Nanobody replacements at the PqqD interface

Target, coenzyme PQQ synthesis protein D (PqqD) from Bacillota: MVVYDFFKDKIPRVIALKTRENEDFLIAESDGLDIFYLNETAKNFLELCDGKRKIEEIKEMFLKDYVIDENSLEQDIVNLIRDLQWKNIIRLEDKK

Starting nanobody: EVQLLESGGGLVQPGGSLRLSCAASGRAISNLNVGWFRQAPGKGREFVATIGFYRGRTYYGDSVKGRFTISRDNSKNTAYLQMNSLRAEDTAVYYCAADHIFGLNWGRADGYQYWGQGTQVTVSS

Modelled complex:
């Protein structure tokens, strides 16, 4: 996926996010005070956005843990990353 | 592209049962978060139920807990809503909805990208 290839070597990092967990989802609040309700899969993705892992590495971990085809996962990751950047939840860094 | 087609709506008496189907195409239903919403005349869309991609965990709106069951059959690429103990207030157009595996607006209509055309359920004596 061409758009995915642009992102695959970027390193996502969560920025200044307040979170609390209830039984079924993660409630996240950005510095802009917007509130988001993350499902478990999105929560697991954000936990790996530590400023140390490439998006490609996160994808490979998801392929091992979930029954999902690679094209679907790449598409879903691109959509998620764009949403998270738009909402100021993550920053993409270049590899070191 | 993901497409969703609902079926199984109709007229039913109070206390009755009905099963709705949502046939998916374009992606395996096992690779989607799938939900049901409903809309009664003059009201907004109300969350009914969802079944998660990851572990198939199910969640229900308070008004339907204990009466409705969401499920899926991966071999038929179809999700189901089993509705028991139906009441007049369950009368609505029921919509199947689906989203990618990462949900940022869980349980809200604006968190789902794909929608069926809806199927009418009418509960009356």
């Amino acid at each position: 996926m061409v758009v995915y290839d642009f992102f695959k070597d970027k390193i996502p990092r969560v920025i200044a996010l307040k979170t609390r967990e209830n039984e079924d989802f993660l409630i996240a609040e950005s510095d802009g005070l917007d509130i988001f309700y993350l499902n478990e899969t999105a929560k697991n993705f954000l936990e790996l956005c530590d400023g140390k892992r490439k998006i490609e590495e996160i994808k490979e971990m998801f392929l091992k843990d979930y029954v999902i085809d690679e094209n679907s996962l790449e598409q879903d990751i691109v959509n998620l990353i764009r949403d998270l950047q738009w909402k100021n939840i993550i920053r993409l860094e270049d590899k070191k | 592209e993901v497409q969703l087609l609902e079926s199984g709506g109709g007229l039913v008496q109070p206390g009755g049962s009905l099963r709705l189907s949502c046939a998916a195409s374009g992606r395996a239903i096992s690779n989607l978060n799938v939900g049901w919403f409903r809309q009664a005349p003059g009201k907004g869309r109300e969350f009914v139920a969802t079944i998660g991609f990851y572990r198939g965990r199910t969640y229900y709106g308070d008004s339907v807990k204990g009466r409705f069951t969401i499920s899926r059959d991966n071999s038929k690429n179809t999700a189901y809503l089993q509705m028991n103990s139906l009441r007049a207030e369950d009368t609505a157009v029921y919509y199947c909805a689906a989203d990618h595996i990462f949900g940022l607006n869980w349980g809200r209509a604006d968190g789902y990208q794909y929608w069926g055309q809806g199927t009418q359920v009418t509960v009356s004596s």

Residues are numbered sequentially along each chain, not by an antibody scheme. All structures and binding outcomes here were computed rather than measured.

The site combined a target strand around Tyr37 with neighboring helices. The binder's CDR3 ran along that strand and set Phe102 among target Ala42, Phe45, Phe62, Leu73, Ile77 and Leu80. CDR1 reached target Ile68 and Asp76, while CDR2 faced target Asp24, Glu40 and Tyr66. Each mutant was built on the running best, initially the starting nanobody.

With p.Asn31Ala + p.His100Phe, the predicted interaction was essentially undisturbed. Binder Ala31 still touched target Ile68 but lost the hydrogen bonds to the Val67 and Asp69 backbone. Binder Phe100 lay against target Asp76 and Asn79 without histidine's hydrogen bonds. These polar contacts appeared dispensable, but the mutant was not kept.

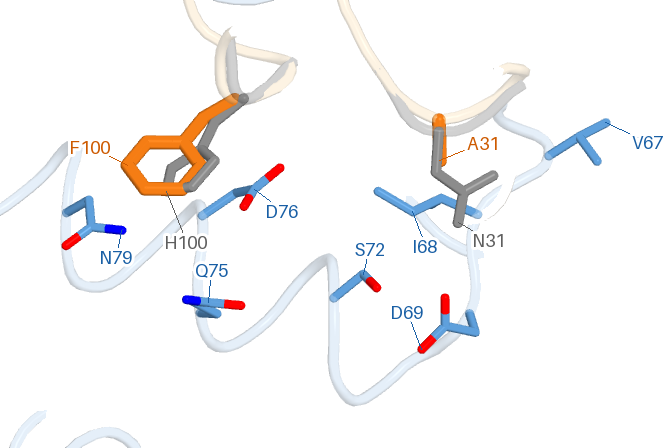
Replacements p.His100Phe and p.Asn31Ala near target Ile68, Asp76 and Asn79, with old side chains gray, new ones orange and target residues blue. These views use one predicted model apiece and draw its polar contacts as dashes; some don't hold up in repeat predictions, and the text doesn't count them.

The combination p.Arg27Asp + p.Phe53Ile + p.Phe102Tyr was expected to weaken the complex greatly. No reliable pose emerged, so any explanation was conjecture. Binder Arg27 had paired with target Asp76, which aspartate could repel, and Phe53 had rested on target Tyr66 and Ile68. Binder Tyr102 would also bring a hydroxyl into a largely nonpolar pocket.

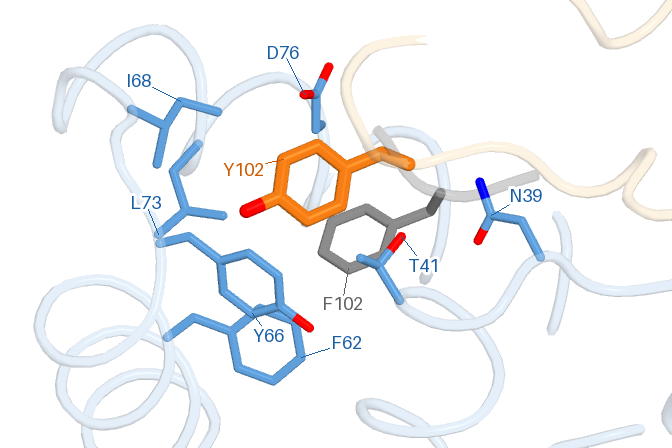
Replacement p.Phe102Tyr with target Thr41, Phe62, Leu73 and Asp76.

In simulations, p.Tyr54Arg + p.Tyr59Phe was predicted to bind less favorably than the running best. Binder Tyr54 had contacted target Glu40 and Tyr66, and binder Tyr59 had contacted target Asp24. The mutant's placement was too uncertain to show what replaced those contacts.

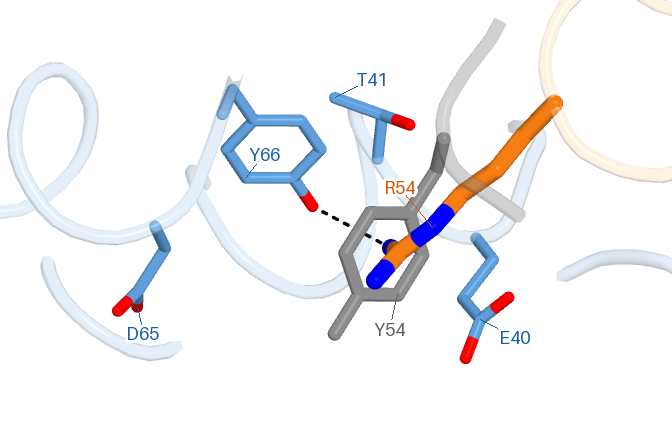
Replacement p.Tyr54Arg beside target Glu40 and Tyr66.

When assessed, p.Asn31Thr + p.Arg57Lys + p.Trp106Phe outperformed the running best in predicted binding and took its place. Binder Thr31 kept target Ile68 but dropped the backbone hydrogen bonds, and Lys57 preserved the salt bridge to target Asp24. Binder Phe106 retained target Phe25 and Tyr37 but released Asn39, while binder Arg27 lost target Ser72 and Gln75. These losses did not explain the gain.

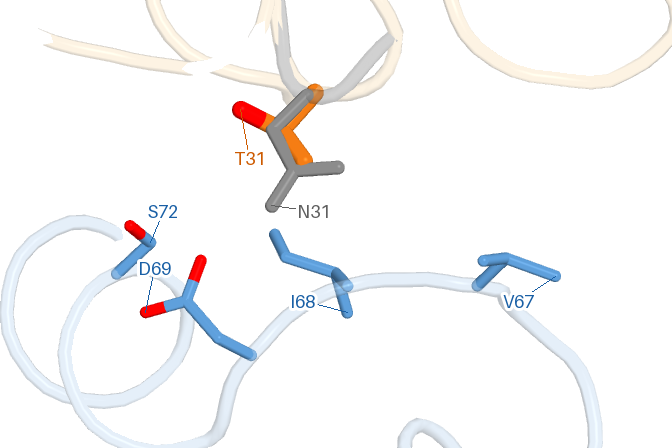
Replacement p.Asn31Thr near target Val67, Ile68 and Asp69.

For p.Gly103Asn + p.Leu104Thr, the model expected binding to rise, and both were carried forward. Binder Asn103 kept glycine's backbone hydrogen bonds to target Asn39 and added packing there. Binder Thr104 gave up leucine's contacts with target Leu80 and Leu84 and its backbone bond to Tyr37, but hydrogen-bonded to Asp83 and Lys87. A smaller side chain may have suited this partly charged edge.

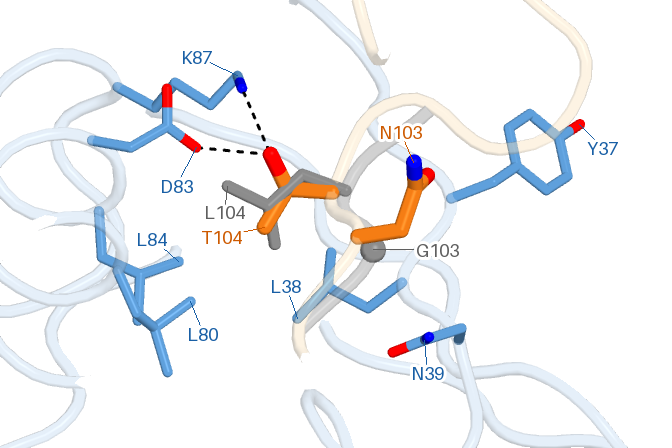
Replacements p.Leu104Thr and p.Gly103Asn with target Leu38, Asn39, Asp83 and Lys87.

The mutant p.Tyr54Trp + p.Arg55Tyr + p.Ile101His seemed to diminish predicted affinity sharply. Binder Trp54 stayed on target Tyr66, and Tyr55 pressed on target Glu40, which arginine had only grazed. Binder His101 gained a hydrogen bond to target Asp76, but its backbone switched from target Asn39 to Thr41, and neighboring His100 lost target Asn79. The polar ring may have unsettled CDR3, although it was never tested alone.

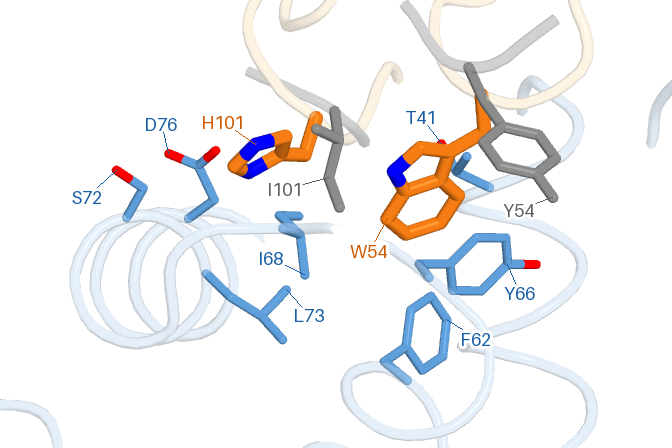
Replacements p.Ile101His and p.Tyr54Trp with target Tyr66, Ile68 and Asp76.

Due to p.His100Arg, the modelled interaction was undermined. Binder Arg100 traded histidine's contacts with target Asn79 for a hydrogen bond to Gln75 and a salt bridge to Asp76. Binder Arg27 already paired with that aspartate, so a second positive charge may have been more burden than help.

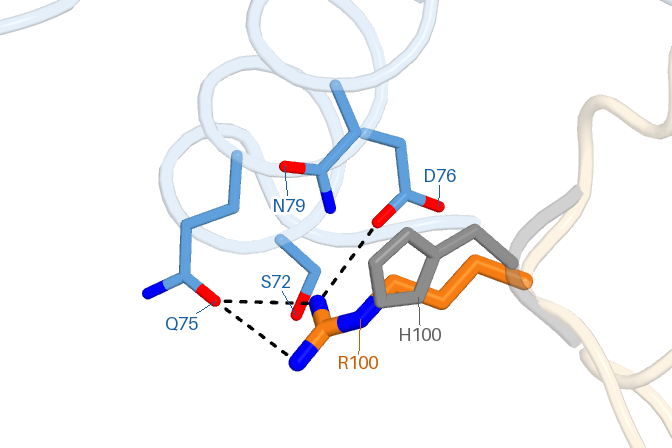
Replacement p.His100Arg with target Gln75, Asp76 and Asn79.

Together, p.Arg55Gly + p.Asn103Gly + p.Phe106Tyr were expected to weaken the complex. Binder Gly55 lost a marginal contact with target Glu40. Binder Gly103 kept its backbone bonds but no longer packed against target Asn39, which binder Tyr106 now touched. Binder His100 also lost its hydrogen bond to target Asn79. No single cause could be separated.

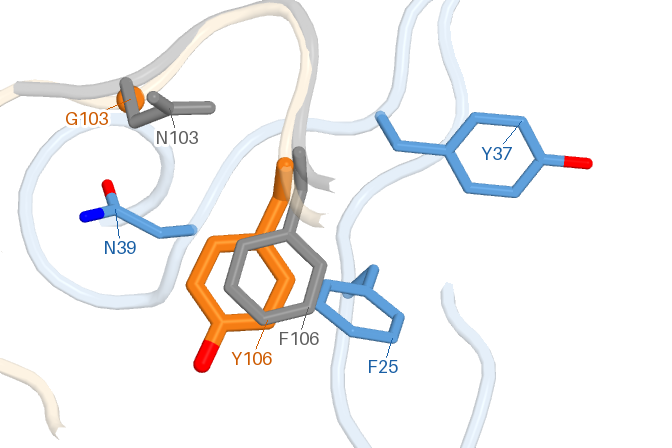
Replacements p.Asn103Gly and p.Phe106Tyr with target Phe25, Tyr37 and Asn39.

The simulated p.Arg27Gln + p.Phe102Trp mutant was predicted to bind far less favorably than the running best. Binder Gln27 lost the salt bridge to target Asp76. Binder Trp102 reached the same pocket residues as phenylalanine and added a hydrogen bond to the target Asp76 backbone, but binder Thr31 and His100 lost contacts. The larger ring may have fitted only by displacing its surroundings.

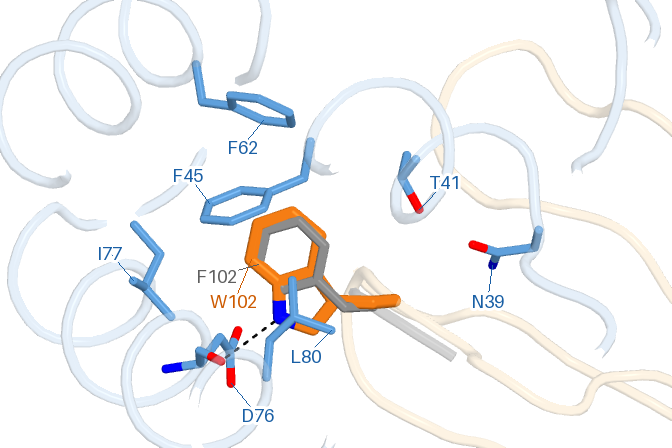
Replacement p.Phe102Trp among target Phe45, Phe62, Ile77 and Leu80.

On assessment, p.Tyr54Gly + p.Lys57Ser + p.Thr104Val performed like the running best in predicted binding and was not adopted. Binder positions 54 and 57 let go of target Tyr66 and Asp24. Binder Val104 touched target Leu38 and Lys87 without threonine's hydrogen bonds. Unless the effects cancelled, those CDR2 contacts contributed little, and compact shape mattered more than the hydroxyl at position 104.

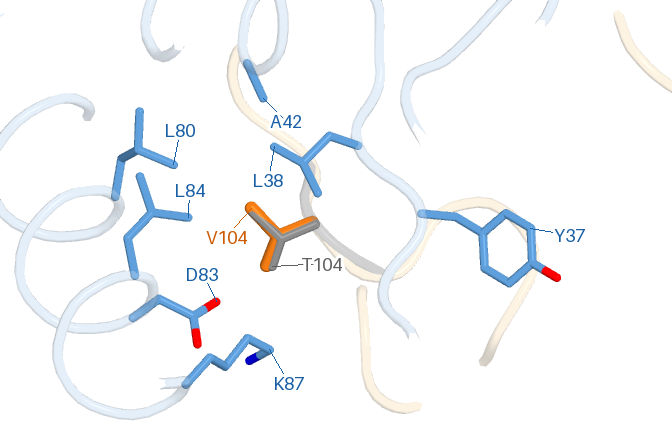
Replacement p.Thr104Val near target Leu38, Asp83 and Lys87.

For p.Phe102Trp + p.Phe106Met, the model expected binding to fall steeply. Binder Trp102 again occupied the pocket and bonded to the target Asp76 backbone. Binder Met106 kept target Tyr37 and gained Leu38 and Asn39, but lost Phe25. A second large drop with tryptophan, this time with binder Arg27 intact, suggested a pocket with little spare room, though methionine could have contributed.

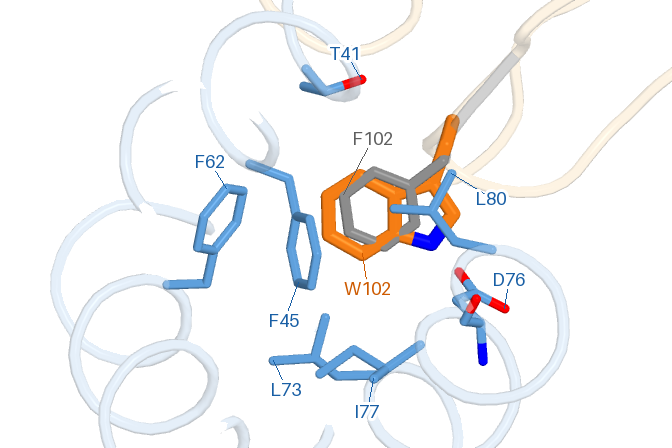
Replacement p.Phe102Trp with target Phe45, Leu73, Asp76 and Leu80.

Alone, p.Gly107Leu seemed to enhance predicted affinity, and it joined the running best. Binder Gly107 had made no lasting contact, whereas leucine lay against target Tyr37, plausibly covering more of its aromatic surface. Elsewhere, binder Arg55 gained a salt bridge to target Asp24, and binder His100 gained a hydrogen bond to target Asp76, while binder Thr31 left target Ile68.

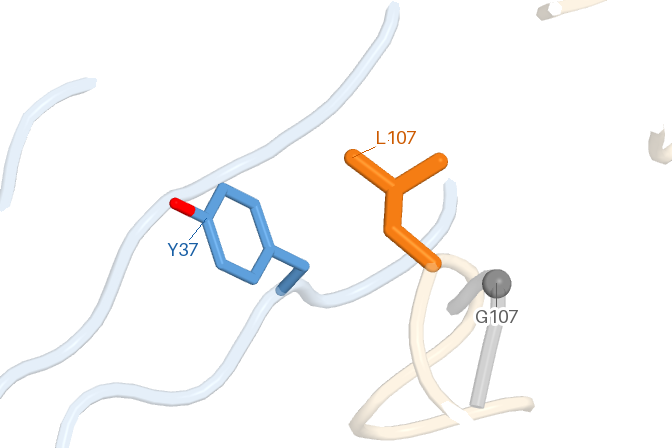
Replacement p.Gly107Leu beside target Tyr37.

With p.Tyr54Phe, the modelled interaction was undisturbed, and tyrosine stayed. Binder Phe54 rested on target Glu40 and Tyr66 just as tyrosine had, suggesting that the hydroxyl added little.

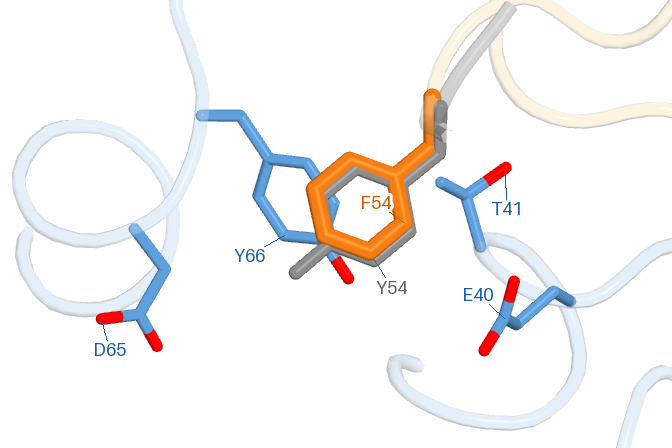
Replacement p.Tyr54Phe near target Glu40 and Tyr66.

The set p.Asn103Gly + p.Thr104Leu + p.Phe106Tyr was expected to weaken the complex. Binder Gly103 lost packing on target Asn39. Binder Leu104 regained target Leu80 and the backbone bond to Tyr37 but forfeited the hydrogen bonds to Asp83 and Lys87. Binder Tyr106 lost target Tyr37 and Leu38. The result agreed with the earlier gain from Asn103 and Thr104, although Tyr106 confounded the comparison.

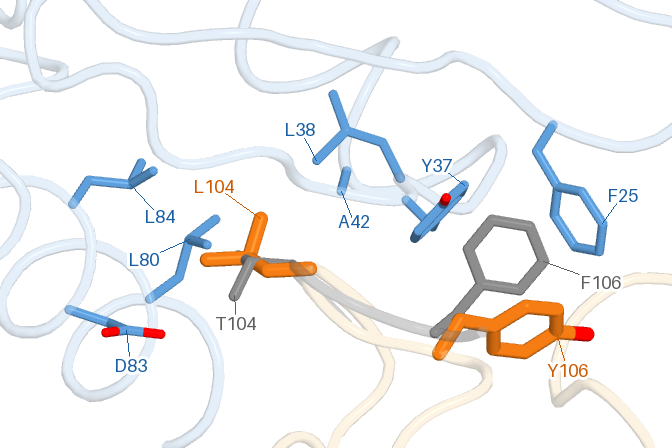
Replacements p.Thr104Leu and p.Phe106Tyr with target Phe25, Tyr37, Leu80 and Asp83.

In simulations, p.Lys57Arg was predicted to bind about as favorably as the running best, which kept lysine. Either binder side chain lay against target Asp24 and formed a salt bridge. This hinted that the earlier gain involving Lys57 had come from Thr31, Phe106 or both.

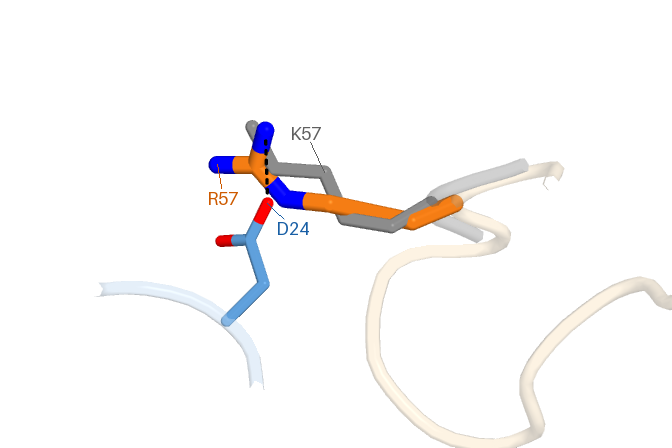
Replacement p.Lys57Arg beside target Asp24.

Assessed singly, p.Thr104Lys fell far short of the running best in predicted binding. Binder Lys104 formed a salt bridge with target Asp83 and reached Leu80, but lost Leu84 and threonine's hydrogen bond to Lys87. Binder Arg55 also lost its salt bridges to target Asp24 and Glu40. A long, positive side chain probably fitted poorly between the target's leucines and Lys87.

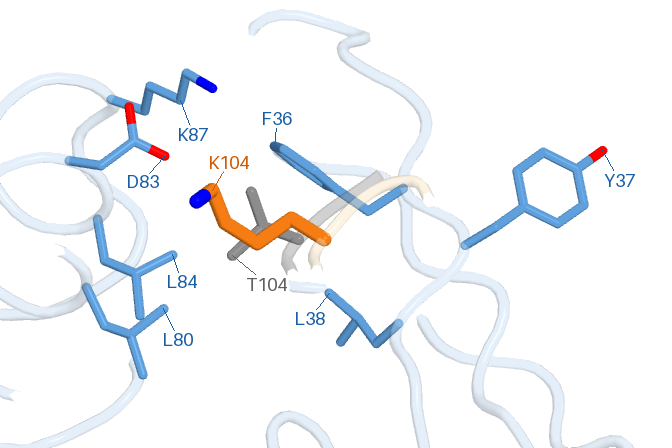
Replacement p.Thr104Lys among target Leu38, Leu80, Asp83 and Lys87.

For p.Arg27Thr + p.Asn103Arg + p.Phe106Tyr, the model expected binding to fall greatly. It found no dependable pose, leaving the cause open. Binder Thr27 could not reproduce the salt bridge to target Asp76, Arg103 might have crowded target Asn39, and Tyr106 added a hydroxyl where phenylalanine had met target Phe25 and Tyr37.

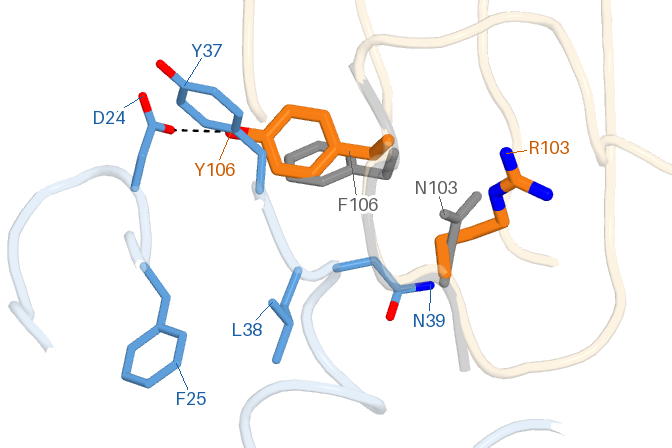
Replacements p.Phe106Tyr and p.Asn103Arg near target Phe25, Tyr37 and Asn39.

The pair p.Gly52Leu + p.His100Gly seemed to enhance predicted affinity and became the running best. Binder Leu52 brushed target Asn39, where glycine had made no stable contact. Binder Gly100 gave up histidine's hydrogen bonds to target Asp76 and Asn79 and only grazed Asp76, while binder Thr31 returned to target Ile68. The contacts did not account for the gain; the loops may have settled more comfortably.

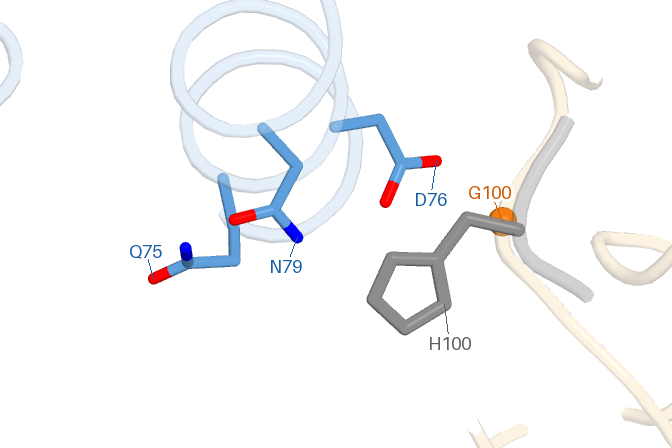
Replacement p.His100Gly near target Gln75, Asp76 and Asn79.

That mutant was the best overall, with a confidently modelled interface and predicted binding far better than at the start. It carried p.Asn31Thr + p.Gly52Leu + p.Arg57Lys + p.His100Gly + p.Gly103Asn + p.Leu104Thr + p.Trp106Phe + p.Gly107Leu.

Final nanobody: EVQLLESGGGLVQPGGSLRLSCAASGRAISTLNVGWFRQAPGKGREFVATILFYRGKTYYGDSVKGRFTISRDNSKNTAYLQMNSLRAEDTAVYYCAADGIFNTNFLRADGYQYWGQGTQVTVSS

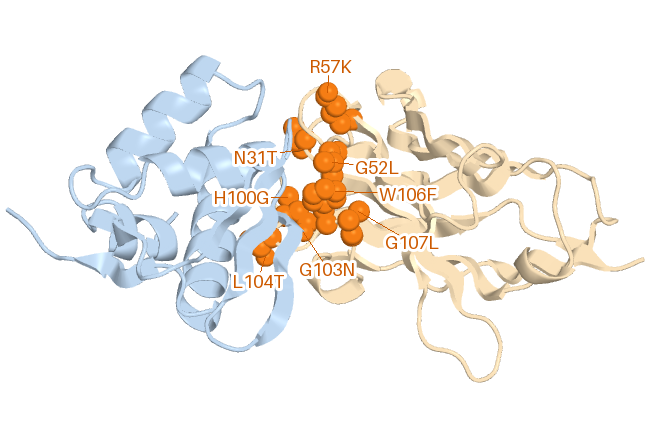
The whole final complex, with the target pale blue, the binder pale orange and side chains that differ from the start as orange spheres.

The predictions favored an interface carried by binder residues 101 to 107, with backbone bonds to target Tyr37 and Asn39. They favored Phe102 in the nonpolar pocket, Ile101 against target Ile68, and Asn103 beside target Asn39. Position 104 suited a small, branched side chain near target Asp83 and Lys87, with threonine retained and valine apparently tolerated. Binder Phe106 and Leu107 supplied nonpolar cover for target Tyr37, and the leucine was the only gain isolated to one replacement. Binder Arg27 appeared worth keeping opposite target Asp76, though it was never replaced alone. Position 100 needed no hydrogen-bonding side chain, with glycine favored alongside Leu52, and positions 31, 54 and 57 were fairly permissive.

The predictions most clearly disfavored lysine at binder position 104 and arginine at 100, despite their new salt bridges. Tyrosine or tryptophan at 102, histidine at 101, arginine at 54 or 103, and tyrosine at 106 appeared only in poorer combinations, so the case for avoiding them was less direct.